# Design review: a nanobody against a Nitrosopumilus thioredoxin family protein

The starting design is a 119-residue nanobody that sits across the loops and strands of a thioredoxin family protein from an unclassified Nitrosopumilus, reaching helices at the edges of the site.

Target sequence: MKIQLITSEGCVGCEKIEKMLDEFRIDYELVDVAKNPRILEKFPVFMAPALIKNDEIVFTGVPKREEFLKKLGIDSNLK

Starting nanobody: QVQLVESGGGLVQAGGSLRLSCAASGITVSTADSGWYRQAPGKERELVAGISSRSGSTYYADSVKGRFTISRDNAKNTVYLQMNSLKPEDTAVYYCAALELEGPISLYWGQGTQVTVSS

Predicted starting complex, target first:
């Protein structure tokens, strides 16, 4: 599973996404738009945060925890 | 059918102002992230300004911050870019774009409108 988190300077909510990714021990690459503006040619988003899973945009902004889990395919249910 | 139609481009002297409009159909701008990209000849397409569907938060490229303002009129299903204090470096084709976030993630582009700023 390849995860990229698009960030920008002054990104409200990027820290929230980073904490959720860390909580579930998901490896990810931070892609700062200022340092890597060409990311927007491949993934034309309009603001940070934006999460790319396996080269597809799966959400922008800060989703609720349930949406985050669903979009990343994380099954946290206990039997 | 999703359609984004830009208008408001043209020729303007440096220091002048233009207001771009992006009228949307087949997509609801209040539930999509949307904004403006631009591309000058021989240059890569760059993000100019964006507005979030979730929060209404806005983003501006450093090169336009303080001069350009993005806004949205949900009743008219239209996104605007107010461009003030225009510079020759702002000369480009301006593209409206929208990222539909409900259902399958889908990206839509307008055909573009030319903005030319002369000295």

Numbering is sequential along each chain and follows no antibody scheme. All structures and outcomes here are computed rather than measured, so read every change in binding as a prediction.

The target's loop residues Pro44 and Phe46 rest against a hydrophobic surface made of the binder's framework residues Tyr37, Leu47 and Trp109 and its CDR3 residues Ala97, Leu99 and Leu107. CDR3 also covers target Ile57, while Ser52 in CDR2 meets target Met47. Binder Asp33 and Arg54 hydrogen-bond to target Thr60, and salt bridges join binder Arg54 to target Glu67 and binder Glu44 to target Arg38.

Each mutant is built on the incumbent, the best binder so far, and judged against it.

## 1. Gly50→Ala + Ile105→Val

The predicted effect of Gly50→Ala + Ile105→Val on binding is a reduction. In the starting design, CDR2's Gly50 grazes target Phe46 and Met47, and CDR3's Ile105 rests on target Ile57. The mutant cannot be placed reliably, so crowding by the added methyl is only a guess, and either mutation could be responsible. The starting design stays.

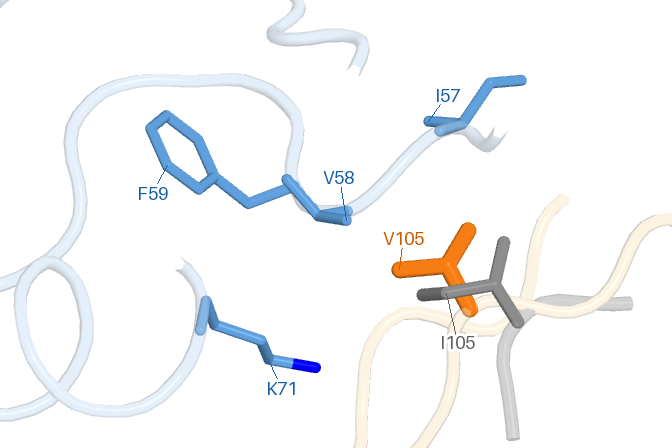
Ile105→Val near target Ile57, Val58 and Phe59, with the old side chain gray, the new one orange and target residues blue. Dashes in these pictures mark polar contacts in a single prediction; the text counts only contacts that most of the models share.

## 2. Ile105→Gln

With Ile105→Gln, the modeled complex seems more tightly bound. Glutamine gives up isoleucine's packing and only brushes target Glu56 and Ile57, while binder Asp33 gains contact with target Phe46. A polar residue may suit this edge of the interface and let the binder settle differently. Gln105 is carried forward.

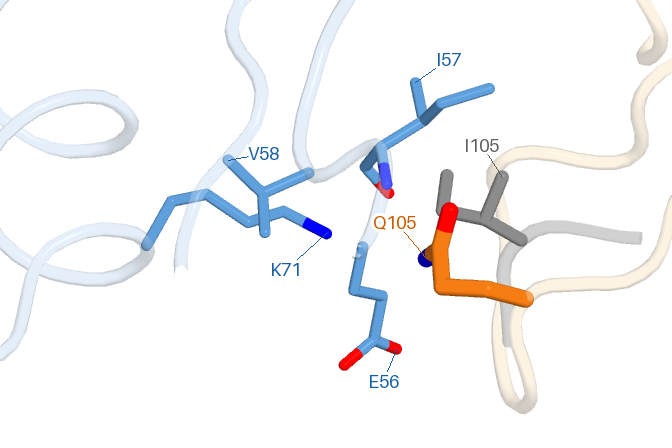
Ile105→Gln beside target Glu56, Ile57 and Val58.

## 3. Asp33→Glu + Ala97→Tyr

The Asp33→Glu + Ala97→Tyr mutant shows a large loss in predicted affinity. CDR1's Asp33 hydrogen-bonds to target Thr60 and, like binder Ala97, lies against target Phe46. Both replacements are bigger and may overfill that space, though no dependable pose emerges to confirm it. Neither is kept.

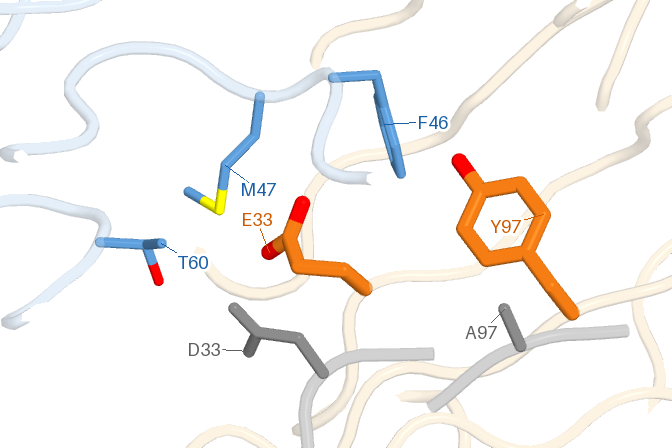
Asp33→Glu + Ala97→Tyr with target Phe46, Met47 and Thr60.

## 4. Gly35→Lys + Ala98→Leu

Given Gly35→Lys + Ala98→Leu, predicted binding drops sharply. Gly35 in CDR1 and Ala98 in CDR3 each lightly touch target Phe46, and the mutant has no trustworthy placement. Added bulk or a buried charge beside the aromatic ring is a plausible cause. The incumbent stands.

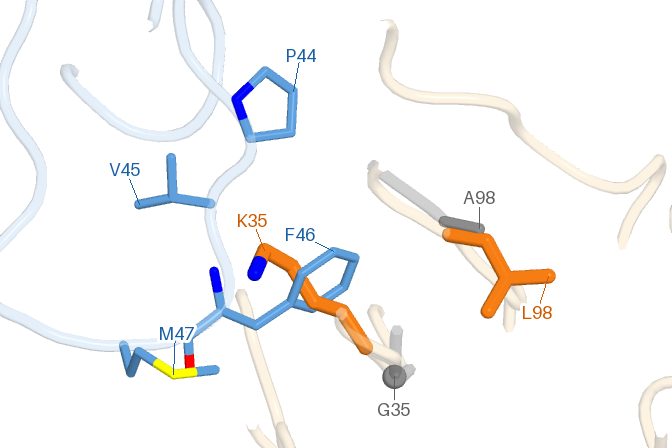
Gly35→Lys + Ala98→Leu laid onto the incumbent's pose, near target Pro44, Val45, Phe46 and Met47.

## 5. Leu107→Lys

In the Leu107→Lys mutant, predicted recognition of the target is far poorer. CDR3's Leu107 makes a nonpolar contact with the ring of target Pro44. Lysine may disturb that packing in this background, but its pose is too uncertain to tell. The mutant is set aside.

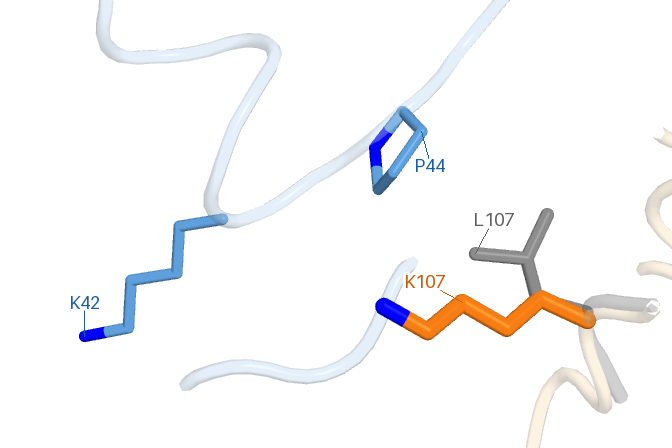
Leu107→Lys laid onto the incumbent's pose, beside target Lys42 and Pro44.

## 6. Ser55→Asp

I'd call Ser55→Asp a predicted winner for binding the target. Neither residue at this CDR2 position holds a steady contact, but neighboring Arg54 now packs against target Gly61. The benefit is probably indirect, perhaps through aspartate steadying the loop that presents the arginine. Asp55 joins the incumbent.

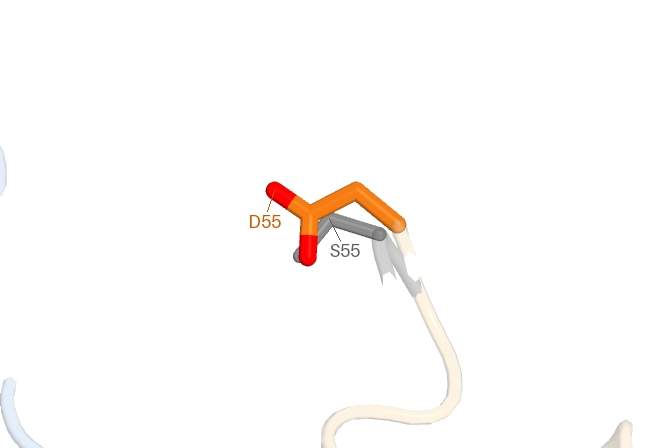
Ser55→Asp, with no target residue near enough to draw.

## 7. Ala97→Ser + Leu99→Phe

The effect of Ala97→Ser + Leu99→Phe on computed binding is a large reduction. These CDR3 residues rest on target Phe46 and Ile57, respectively. Serine brings a hydroxyl to a hydrophobic patch and phenylalanine brings a bigger, rigid ring. Either could spoil the fit, and no reliable pose distinguishes them. Both are dropped.

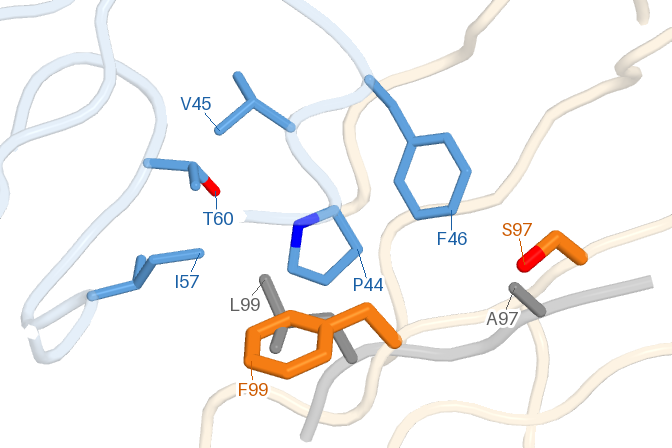
Ala97→Ser + Leu99→Phe among target Pro44, Phe46 and Ile57.

## 8. Gly50→Leu + Arg54→Asn

With Gly50→Leu + Arg54→Asn, the modeled complex seems far more loosely bound. Binder Arg54 hydrogen-bonds to the target's Thr60 backbone, lies along its Gly61 and Pro63, and pairs with its Glu67. Short, neutral asparagine cannot form that salt bridge, and leucine may crowd target Phe46. The mutant's placement is uncertain, the two effects cannot be separated, and the incumbent remains.

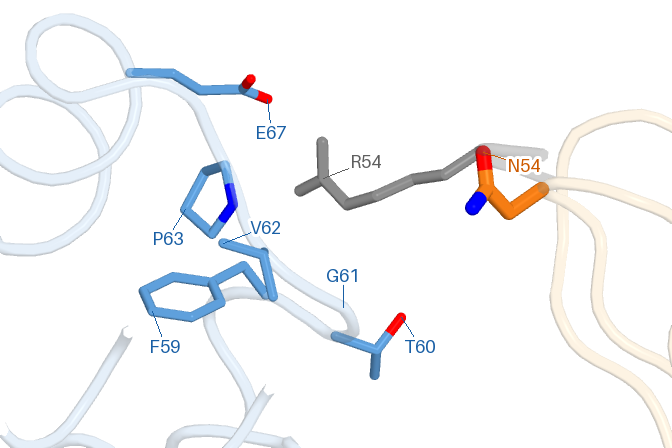
Arg54→Asn near target Thr60, Gly61, Pro63 and Glu67.

## 9. Ser52→Arg

The Ser52→Arg mutant shows a large loss in expected affinity. Arginine keeps serine's contact with target Met47 and reaches target Gly61, and binder Tyr59 also gains contact with that methionine. However, binder Arg54 loses its packing against target Gly61 and Pro63, which suggests that the arginines compete in this version of CDR2. The incumbent is unchanged.

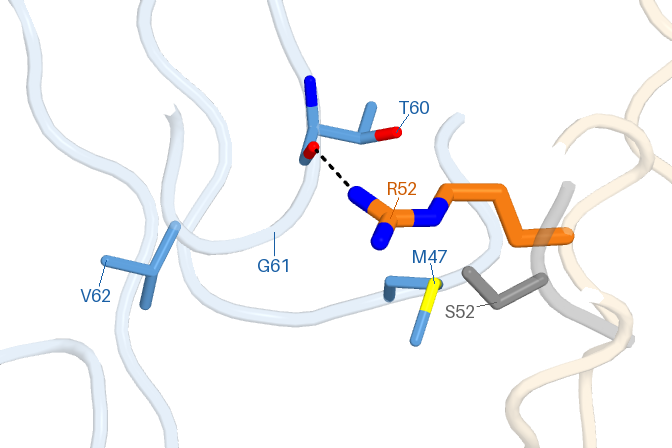
Ser52→Arg with target Met47, Thr60 and Gly61.

## 10. Tyr59→Asp + Leu107→Lys

Given Tyr59→Asp + Leu107→Lys, predicted binding rises. CDR2's Asp59 skims target Phe46, as tyrosine does, and now target Met47 too. Binder Lys107 preserves the packing against target Pro44, presumably through its aliphatic stem. These small contact changes do not explain the gain. Since lysine alone fares badly in mutant 5, it appears to depend on binder Asp59, Asp55 or both. The pair is carried forward.

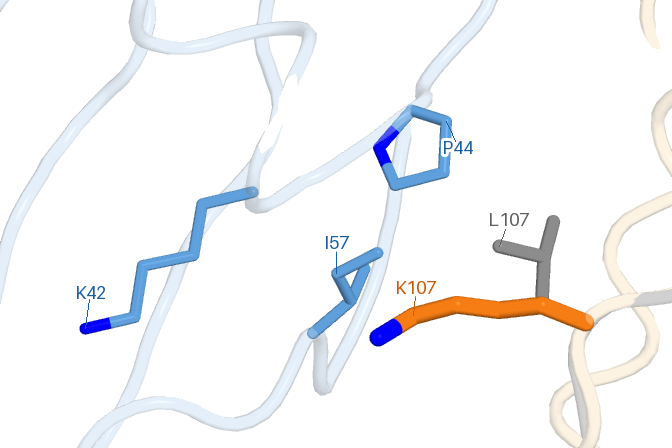
Leu107→Lys near target Lys42, Pro44 and Ile57.

## 11. Leu101→Met

In the Leu101→Met mutant, modeled recognition of the target is much poorer. CDR3's Leu101 spans Ile57 and Phe59 on the target's strand, whereas methionine holds only the isoleucine. Binder Glu44 also loses its packing against target Arg38. Branched leucine seems to fit here better than a flexible chain, and it stays.

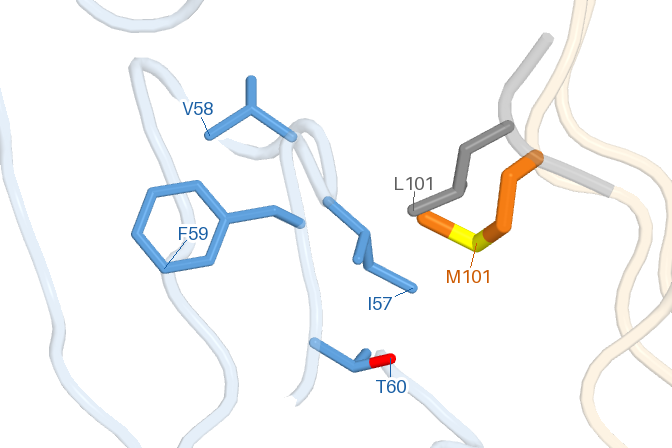
Leu101→Met along the target strand from Ile57 to Thr60.

## 12. Ser57→Lys

I'd call Ser57→Lys about neutral for predicted binding. CDR2's Ser57 has no lasting contact, and lysine only just reaches target Met47, apparently too lightly to matter. The incumbent keeps serine.

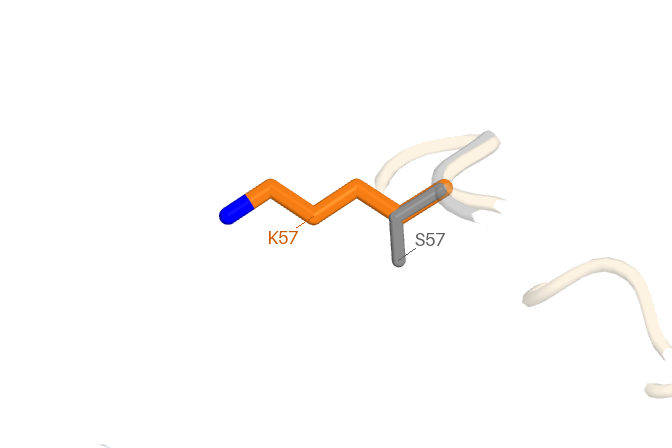
Ser57→Lys, with no target residue close enough to show.

## 13. Arg54→Gly + Asp59→Tyr

The predicted effect of Arg54→Gly + Asp59→Tyr is a large reduction in binding. Glycine forfeits the hydrogen bond to the target's Thr60 backbone, the packing against its Val62 and Pro63, and the salt bridge with its Glu67. Binder Tyr59 merely grazes target Phe46, and new packing by binder Leu99 on that ring does not compensate. Losing arginine is the likelier cause, though removing Asp59 may also count. Neither mutation is kept.

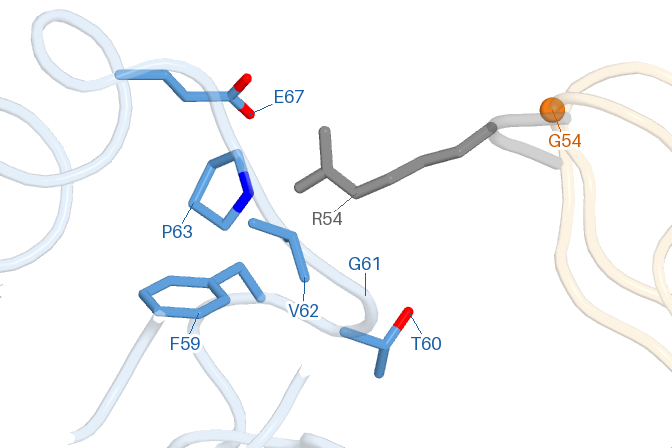
Arg54→Gly facing target Thr60, Val62, Pro63 and Glu67.

## 14. Gln105→Ile

With Gln105→Ile, the computed complex seems more loosely bound. Binder Gln105 has no steady contact by now. Isoleucine regains target Ile57, but binder Leu101 loses both target Ile57 and Phe59, so the two hydrophobic side chains may compete for the strand. Glutamine stays, in agreement with mutant 2.

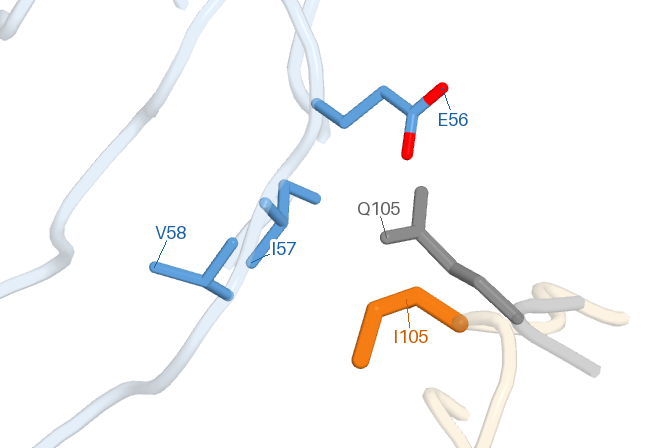
Gln105→Ile beside target Glu56, Ile57 and Val58.

## 15. Ser52→Arg + Ser57→Lys

The Ser52→Arg + Ser57→Lys mutant shows a gain in predicted affinity. Where Ser52 meets only target Met47, arginine also packs against target Thr60 and Gly61 and hydrogen-bonds to the backbone of target Ala48. Binder Lys57 and Asp59 close in on the same methionine, and binder Leu99 gains target Pro44 and Phe46.

Lys57 alone is neutral, so the gain needs Arg52. The contrast with mutant 9 suggests that Arg52 in turn needs suitable neighbors, perhaps Lys57 for packing or Asp59 for charge balance. Both mutations enter the incumbent.

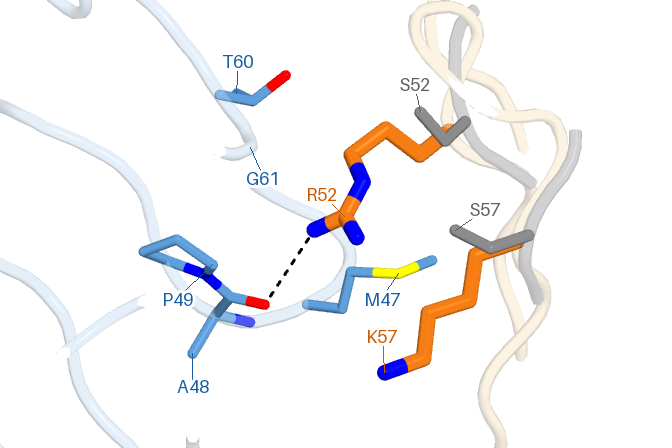
Ser52→Arg + Ser57→Lys around target Met47, Ala48, Thr60 and Gly61.

## 16. Leu101→Met + Gln105→Ile

Given Leu101→Met + Gln105→Ile, predicted binding stays roughly level. Binder position 101 shifts from target Ile57 and Phe59 to target Thr60, while position 105, previously free, covers target Ile57 and Val58. Binder Glu102 loses its salt bridge with target Lys71. The gains and losses seem to cancel, and the incumbent stands.

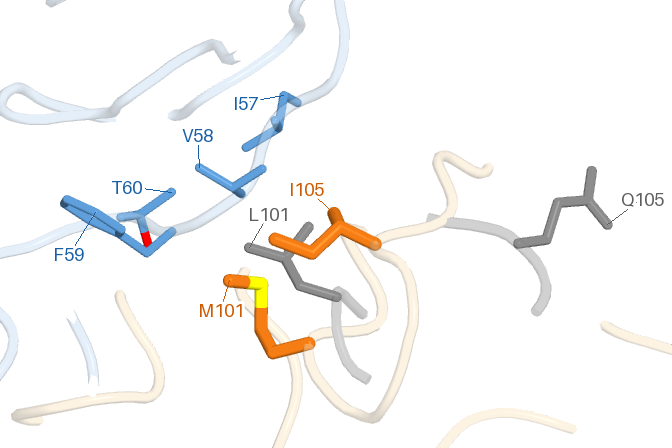
Leu101→Met + Gln105→Ile over target Ile57, Val58, Phe59 and Thr60.

## 17. Leu101→Met

With Leu101→Met alone on this incumbent, predicted recognition is far poorer. Leucine's contacts with target Ile57 and Phe59 give way to a model with no reliable pose. Together with mutants 11 and 16, this suggests that methionine is tolerated only when binder Ile105 helps cover the strand. Leu101 stays.

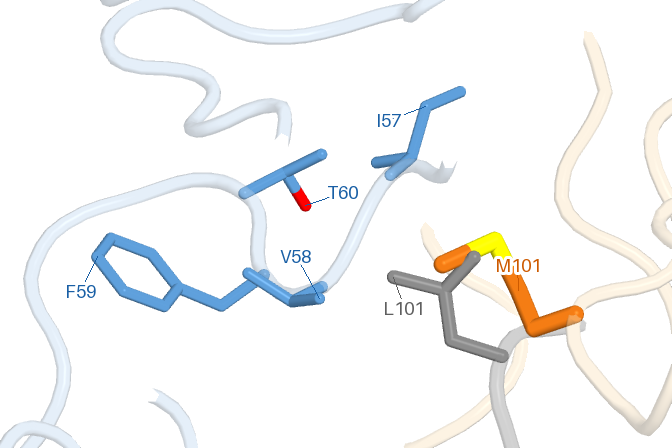
Leu101→Met next to target Ile57, Phe59 and Thr60.

## The resulting design

The best design is mutant 15, which is predicted to bind far better than the start and has a confidently modeled interface. It carries Ser52→Arg + Ser55→Asp + Ser57→Lys + Tyr59→Asp + Ile105→Gln + Leu107→Lys.

Final nanobody: QVQLVESGGGLVQAGGSLRLSCAASGITVSTADSGWYRQAPGKERELVAGIRSRDGKTDYADSVKGRFTISRDNAKNTVYLQMNSLKPEDTAVYYCAALELEGPQSKYWGQGTQVTVSS

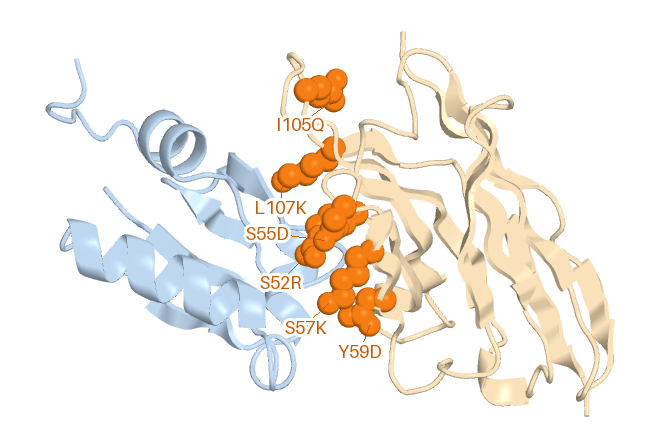
The whole final complex, with the target pale blue, the binder pale orange and side chains that differ from the start as orange spheres.

## What this target wants

The predictions favor a close, largely hydrophobic fit around target Pro44 and Phe46, supplied by binder Tyr37, Leu47, Ala97, Leu99 and Trp109. They favor keeping binder positions 35, 50, 97 and 98 small, although that evidence comes only from paired mutations. On the target's strand they prefer binder Leu101 against target Ile57 and Phe59, with polar Gln105 leaving it room.

The favored polar contacts join binder Arg54 to target Thr60 and Glu67, and binder Asp33 to target Thr60. Binder Glu44 and Glu102 pair with target Arg38 and Lys71, though neither is tested by mutation. Around target Met47, the predictions favor binder Arg52, Lys57 and Asp59 as a set, with Asp55 nearby. In that background, binder Lys107 covers target Pro44 and hydrogen-bonds to the backbone of target Lys42.

The predictions argue against crowding target Phe46, shortening binder Arg54, introducing Met101 or Ile105 alone, and transferring Arg52 or Lys107 without the binder residues that accompany them.